Minibinder mutations on a phage-type nuclease domain

The target is the Phage-Barnase-EndoU-ColicinE5/D-RelE like nuclease 3 domain-containing protein, from Bacteria.

Target sequence: MHESVLSRNGVPIRLTDERWAHITEEHCELAGMRLEALETVSNPSRILAGGDGELLAVREISANKHLVVVYREFENDGFIITAFLTSKTKSLNGRTQLWPS

Starting minibinder sequence: MLKIYYFDRDGNDKKVSQEEASKLAGKSLRDILEYIVAHFSSYLGAEVNASDLSVYAMLDDDDEESASLSEIEYDEDDNVTLYVSISIR

The predicted pose of the binder on its target:
């Protein structure tokens, strides 16, 4: 079973139940935030470039707390790789911002 | 500790066992990607080469802003997670 949302480019991005289970095992603080992760892909405050085609959708969910969702987007579909919460934005600010440009 | 996840073309993922990942710790990214292709080709697809893979890295559960993994510095006590996916389509 999976859910998907449209990226800002109108591309469906999948999140499987198995991937979400792994994400919450890695980042237990994300438990219960599956919809927030999906909304971050569809309605981010910014999108940053990953190392080799990964995209980072970023949204501030509270003061100094940012939800980052890492995903791949191809022409017709894509999928979420991982997600995490951070208050440390130094590495994020060093990445190329793809949107808004 | 090194953790490695790898993804097929549809976004399904598998984790390299911790026993095997521990043998890869300290190796170059190229060696790790070649290991993944050599050992998991049935999952990734037989036509996939190491050059077709991309890696997103996290250091101590936070984003790593390296343009390539050859630039990631960590000691053996750091926690590094690699997410290996197929970058071409």
């Amino acid at each position: 079973m999976h859910e998907s949302v449209l990226s800002r480019n109108g591309v469906p991005i999948r999140l499987t139940d198995e991937r979400w289970a792994h994400i919450t095992e890695e980042h237990c603080e994300l438990a219960g935030m599956r919809l927030e992760a999906l909304e971050t892909v569809s309605n981010p405050s910014r999108i940053l470039a990953g190392g080799d085609g990964e995209l980072l959708a970023v949204r501030e969910i509270s003061a100094n707390k940012h939800l980052v969702v890492v995903y791949r987007e191809f022409e017709n579909d894509g999928f979420i790789i991982t997600a995490f919460l951070t208050s440390k934005t130094k590495s994020l600010n060093g990445r190329t911002q793809l949107w808004p440009s | 500790m090194l953790k490695i996840y790898y993804f097929d073309r549809d976004g399904n993922d598998k984790k390299v066992s911790q026993e095997e990942a521990s043998k890869l710790a300290g190796k170059s990214l190229r060696d790790i990607l070649e290991y993944i292709v050599a050992h998991f080709s049935s999952y990734l697809g037989a036509e996939v080469n190491a050059s077709d893979l991309s890696v997103y890295a996290m250091l101590d559960d936070d984003d790593e802003e390296s343009a390539s993994l050859s630039e990631i510095e960590y000691d053996e006590d750091d926690n590094v997670t690699l997410y290996v996916s197929i970058s071409i389509r």

Every structure and every change in binding described here is a computer prediction, not a measurement, and whether any of these designs really binds is unknown.

1. What happens when E65L is made in the starting design, the first running best? E65 sits in a binder loop, where it only grazes target G94 and R95. The mutation comes out level with the running best in the prediction, so the starting design stays. L65 still brushes R95, while D63 nearby loses its contact with target L92. Probably little changes because E65 has so little contact to lose.

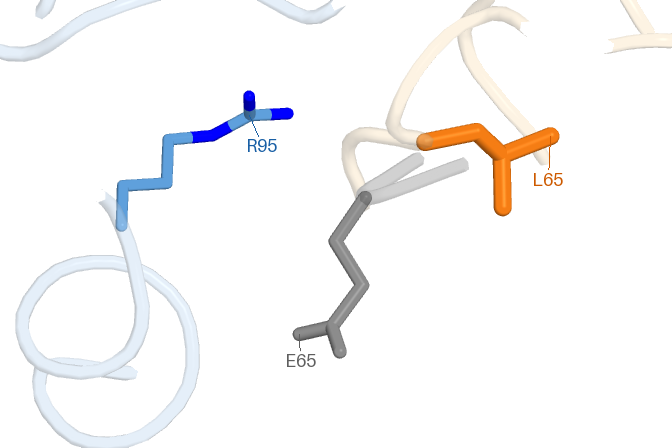
E65L near target R95, with the old side chain in gray, the new one in orange, the target's residues in blue, and the old binder laid onto the new pose. Only one of the repeated predictions is pictured each time, with dashes for its possible hydrogen bonds; the discussion ignores those that don't recur across predictions.

2. What does S85Y do to the starting design? S85 lies on the binder's fourth strand, its small side chain resting against target F79. The mutant scores above the running best and replaces it, so S85Y is carried forward. Y85 keeps F79, adds contact with target E54, R72 and I81, and hydrogen-bonds to E54. Nearby, S54 trades a hydrogen bond to target R72 for one to D52. A likely reason is size and chemistry together: a large aromatic ring covers more surface than serine, and its hydroxyl can still hydrogen-bond.

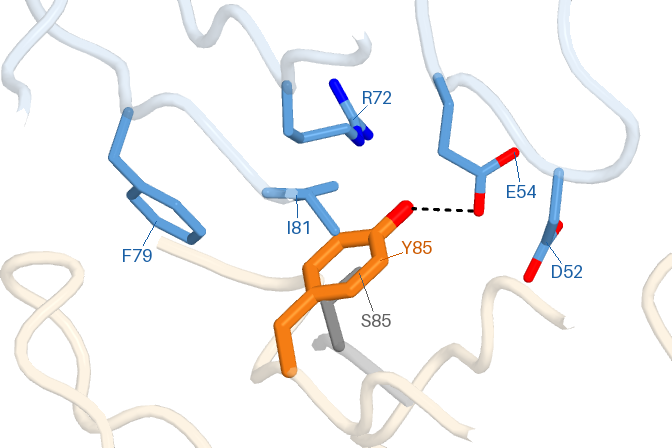
S85Y with target residues D52, E54, R72, F79 and I81.

3. With S85Y in place, how does L69Y fare? L69 is a loop residue with no lasting contact to the target. The mutation neither outperforms nor underperforms the running best in silico, and it is not kept. Y69 finds no lasting contact either. An added ring probably matters little where it meets nothing.

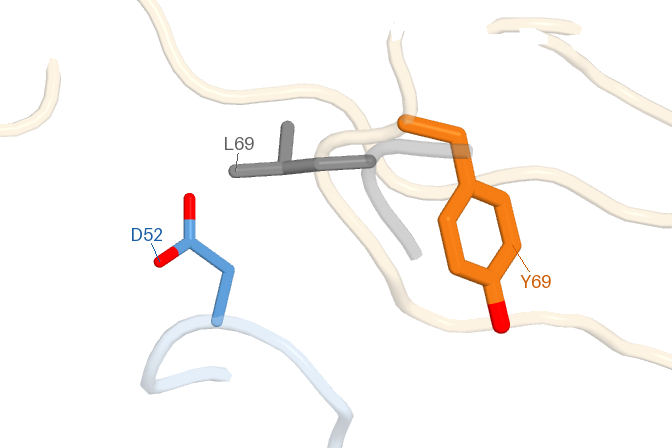
L69Y with target residue D52.

4. Can the charge at position 10 be reversed with D10R? D10 sits in a loop, and its backbone hydrogen-bonds to target R14. In the prediction the mutant scores about the same as the running best, which stays. R10 keeps the backbone hydrogen bond and lies against R14, although the two carry like charges. Elsewhere, D62 gains a salt bridge with target K88 and S66 a hydrogen bond to E54. The kept backbone bond, which doesn't depend on the side chain's charge, may be why the change is tolerated.

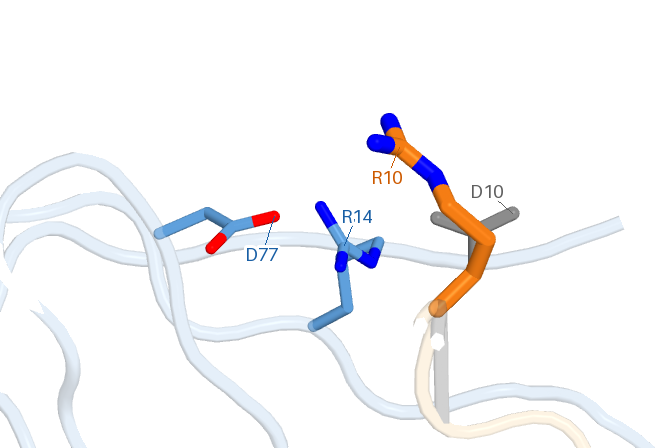
D10R with target residues R14 and D77.

5. What does S68G change? S68 is another loop residue without a steady partner on the target. The mutant draws level with the running best in silico and is set aside. G68 makes no steady contact either, so removing this small polar side chain probably costs the interface nothing direct.

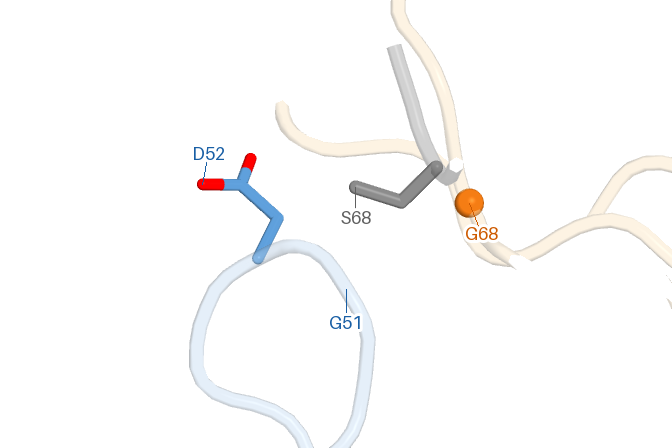
S68G with target residues G51 and D52.

6. Does an acid help at position 87, as S87D? S87 sits in a loop at the end of the fourth strand, lightly touching target R72 and F74. The mutant scores below the running best, which is kept. D87 does form a salt bridge with R72, as opposite charges should, so the listed contacts don't explain the drop. A new salt bridge is no guarantee of a better prediction.

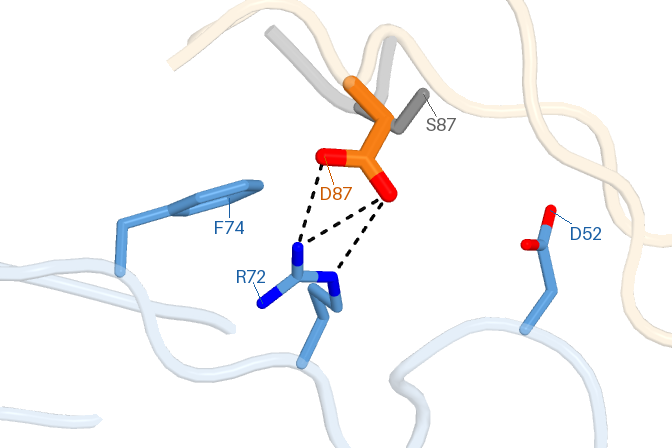
S87D with target residues D52, R72 and F74.

7. What if the acid at position 63 is made longer, with D63E? D63, in a loop, rests against target F84. The prediction puts the mutant on a par with the running best, and the aspartate stays. E63 still lies against F84 and hydrogen-bonds to target T86 and S91, while D13 now sits near the like-charged E18. Since both residues are acids, the similar result may reflect their shared negative charge.

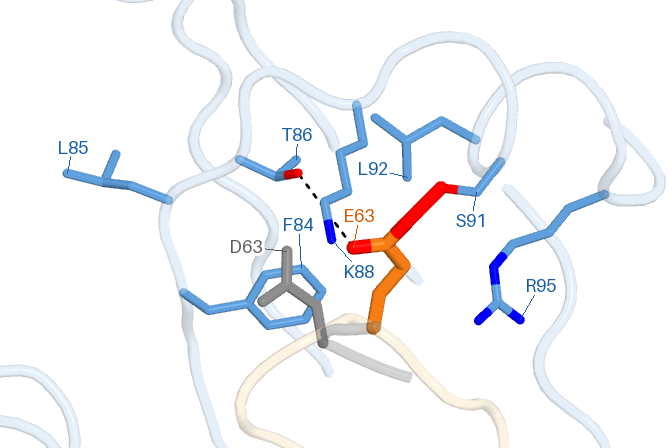
D63E with target residues F84, L85, T86, K88, S91, L92 and R95.

8. And D61H, in the same loop region? D61 contributes a hydrogen bond from its backbone to target K88. The mutant again scores neither above nor below the running best to any real degree, and it isn't adopted. H61 has no steady target contact. The lost backbone bond apparently counts for little in the prediction.

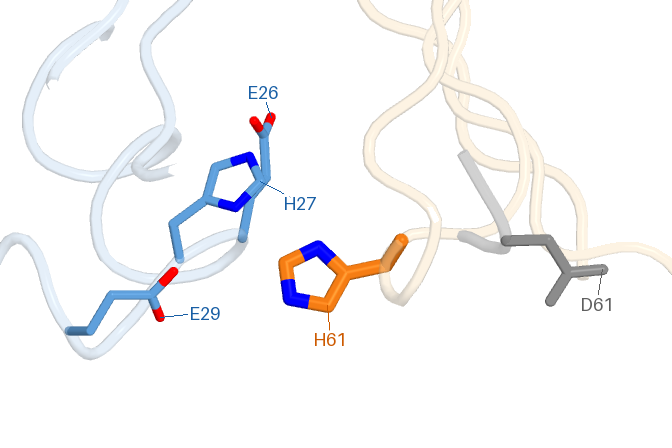
D61H with target residues E26, H27 and E29, and the old binder laid onto the new pose.

9. Position 10 returns as D10E: does a longer acid change the picture? As before, D10 offers target R14 a backbone hydrogen bond. The mutant is level with the running best in the prediction, so D10 remains. E10 keeps that bond and adds a salt bridge with R14, but it also sits near the like-charged target D77. Those two charge effects may offset each other. Like D10R, this mutant preserves the backbone bond.

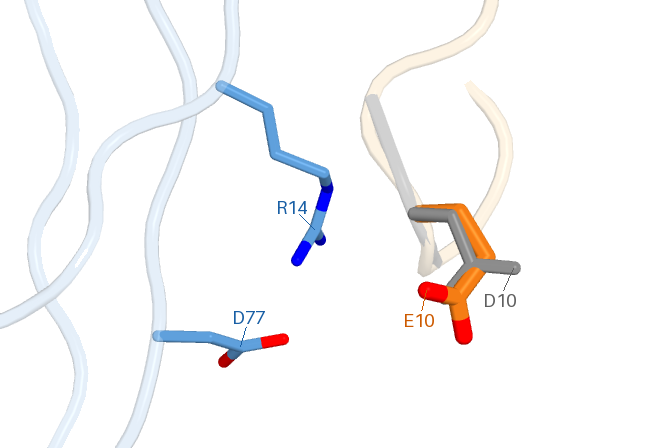
D10E with target residues R14 and D77.

10. What do F7L/G11V/Y85F do together? F7, on the first strand, lies against target R19, F79 and I81. G11, on the second, lightly touches T16 and F79. Y85 covers E54, R72, F79 and I81 and hydrogen-bonds to E54. The triple mutant scores far below the running best and is dropped. L7 loses F79, V11 only brushes target E18, and F85 loses its contacts with E54. K3 gains a salt bridge with target E26, yet the result is still poor. The smaller side chain at 7 and the missing hydroxyl at 85 are plausible causes, but the trial can't separate them.

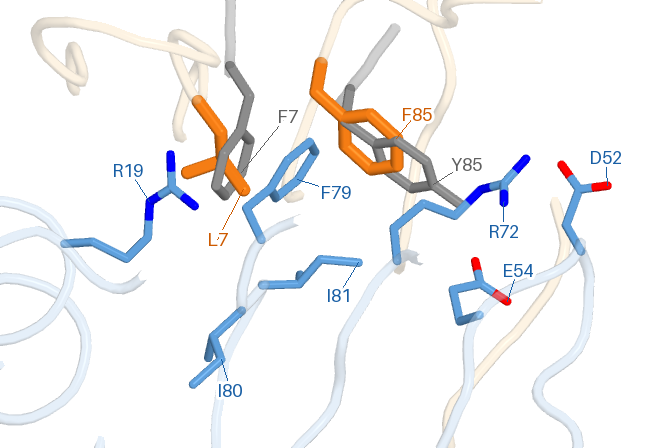
Y85F and F7L with target residues R19, D52, E54, R72, F79, I80 and I81.

11. How does L69R/I86F/R89L compare? L69 has no steady contact, and I86, on the fourth strand, just touches target F74. R89, in the loop at the chain's end, rests against F74 and forms a salt bridge with target D77, despite lying near the like-charged R14. The trio underperforms the running best in silico and is not kept. R69 grazes target D52, F86 still only touches F74, and L89 keeps F74 but loses D77. Losing that charge pair may contribute, though no single mutation can be blamed.

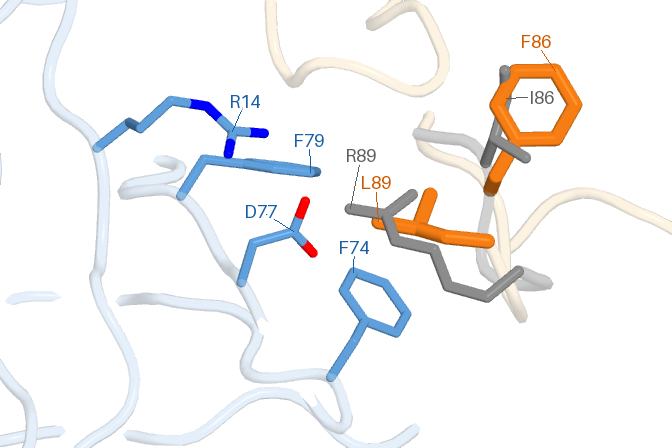
R89L and I86F with target residues R14, F74, D77 and F79.

12. What about V55T/E64R/Y83F? V55, on the third strand, barely meets target E54. E64, in a loop, forms a salt bridge with target R95. Y83, on the fourth strand, lies against R19, E26, I81 and T82 and hydrogen-bonds to E26 and T82. The combination comes out neither ahead nor behind in the prediction, and the running best stands. T55 makes a backbone hydrogen bond to target D52, R64 has no steady contact, and F83 keeps only I81 and T82. K3 picks up a salt bridge with E26, which may help offset the polar contacts lost.

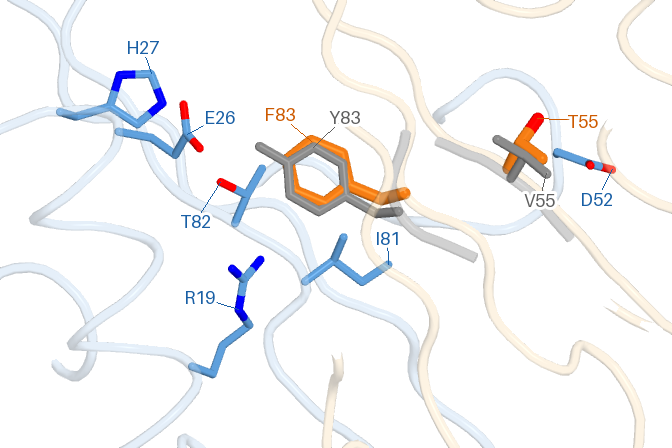
Y83F and V55T with target residues R19, E26, H27, D52, I81 and T82.

13. Can position 13 take the opposite charge, as in D13R/D61Q/E64V? D13, on the second strand, forms a salt bridge with target R19 and hydrogen-bonds to H22. D61 gives K88 a backbone hydrogen bond, and E64 pairs with R95. The triple mutant scores far below the running best and is rejected. R13 keeps H22 but loses R19, Q61 hydrogen-bonds to the backbone of target E26, and V64 lies against F84. Placing a positive charge near R19 is a likely part of the problem, though all three mutations arrive together.

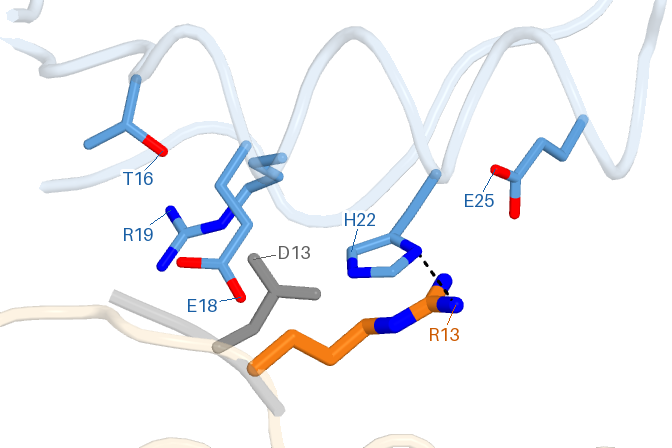
D13R with target residues T16, E18, R19, H22 and E25.

14. Would keeping an acid there do better, in D13E/Y56F/E64I? D13 and E64 have the same partners as before, and Y56, on the third strand, lies against target E54, V70 and T82. This trio also falls far behind in the prediction, so nothing is carried forward. E13 keeps its salt bridge with R19 and its hydrogen bond to H22, but crowds the like-charged E18. F56 loses T82, while I64 gives up the charge pair for contact with L56, F84 and R95. The repulsion near E18 may hurt, but the cause can't be isolated here.

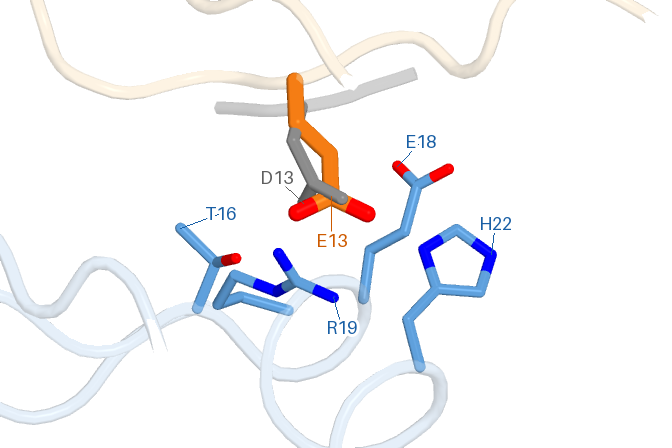
D13E with target residues T16, E18, R19 and H22.

15. What does Y5W/S54G/D62E bring? Y5, on the first strand, lies against target H22 and E26 and hydrogen-bonds to E26. S54, on the third, hydrogen-bonds to D52, and D62, in a loop, just touches K88. The trio outperforms the running best in silico, and all three mutations join S85Y in the new one. W5 keeps every contact of Y5, G54 only grazes D52, and E62 rests against K88 and hydrogen-bonds to target T86. The longer acid's extra contacts offer a plausible reason, but the gain belongs to the trio.

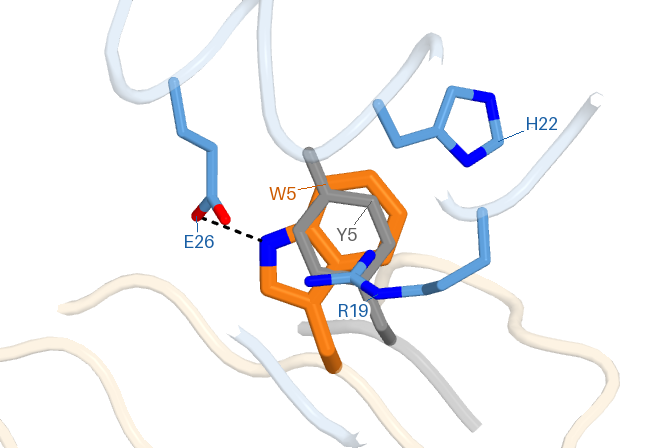
Y5W with target residues R19, H22 and E26.

16. On this new background, what follows from D63P/E65D/S87F? D63 lies against target F84, S91 and L92, hydrogen-bonds to S91 and forms a salt bridge with R95. E65 rests against R95, and the backbone of S87 hydrogen-bonds to R72. The mutant scores far below the running best, which stays. P63 keeps only F84, D65 gains a salt bridge with R95, and F87 swaps R72 for contact with D52. Proline can't replace the acid's charge or hydrogen bonds, a likely but unisolated cause.

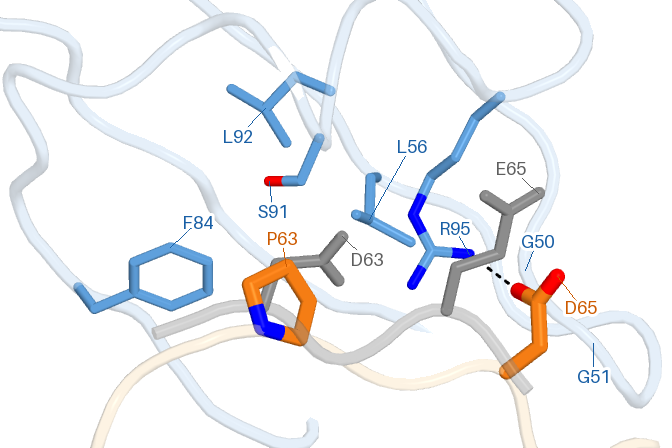
D63P and E65D with target residues G50, G51, L56, F84, S91, L92 and R95.

17. Finally, what does D13E do alone? D13 sits near target E18 but also lies against R19 and H22, with a salt bridge to R19 and a hydrogen bond to H22. The single mutant comes out far behind in the prediction, and D13 stays. E13 keeps the hydrogen bond but loses the salt bridge and its contact with H22's side. Both residues are acids, so the extra length is the likely culprit.

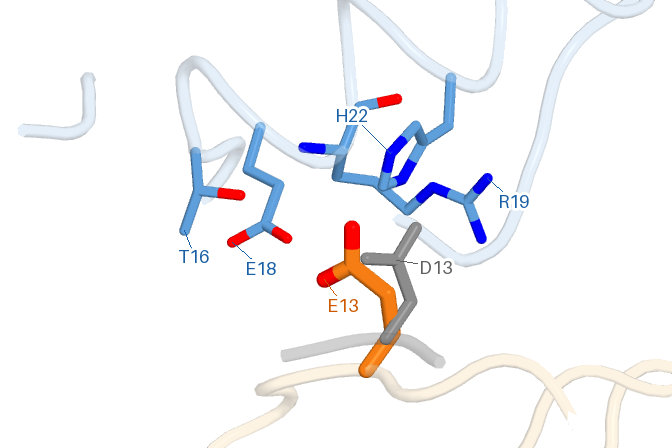
D13E with target residues T16, E18, R19 and H22.

The overall best is therefore the starting design with Y5W/S54G/D62E/S85Y, which scores above the start in the prediction.

Final minibinder sequence: MLKIWYFDRDGNDKKVSQEEASKLAGKSLRDILEYIVAHFSSYLGAEVNASDLGVYAMLDDEDEESASLSEIEYDEDDNVTLYVYISIR

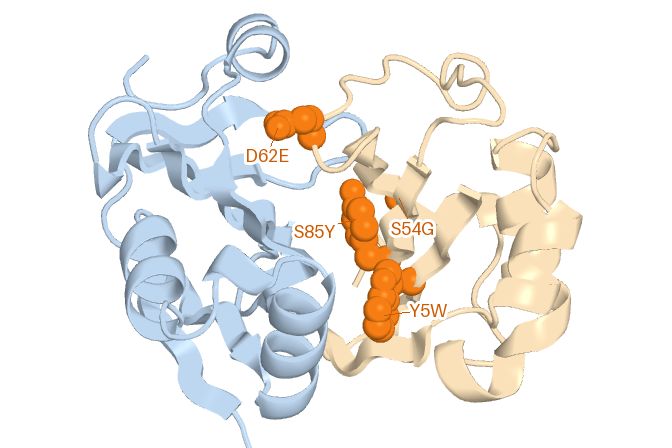
The whole final complex, with the target in pale blue, the binder in pale orange, and the side chains that differ from the start as orange spheres.

What does this target want from a binder? The predictions most clearly favor aspartate at position 13, facing target R19 and H22. Glutamate alone falls far behind there, and arginine does so in company. They also favor a tyrosine at 85, across E54, R72, F79 and I81. Its gain over serine is isolated, while the value of its hydroxyl is only suggested by the losing trio with Y85F.

Around these, the modelled interface uses a large aromatic at 5 against H22 and E26, phenylalanine at 7 against F79 and I81, and tyrosine at 56 against V70 and T82. An acid at 63 suits S91 and R95, and either length is tolerated. Glutamate at 62 can reach T86 and K88, and arginine at 89 can pair with D77, but both were tested only in groups.

The predictions advise against lengthening or reversing the acid at 13, and against aspartate at 87. They also give reason for caution about proline at 63 and smaller side chains at 7. Positions 10, 61, 65, 68 and 69 look more forgiving: the single mutations tried there leave the prediction about where it was.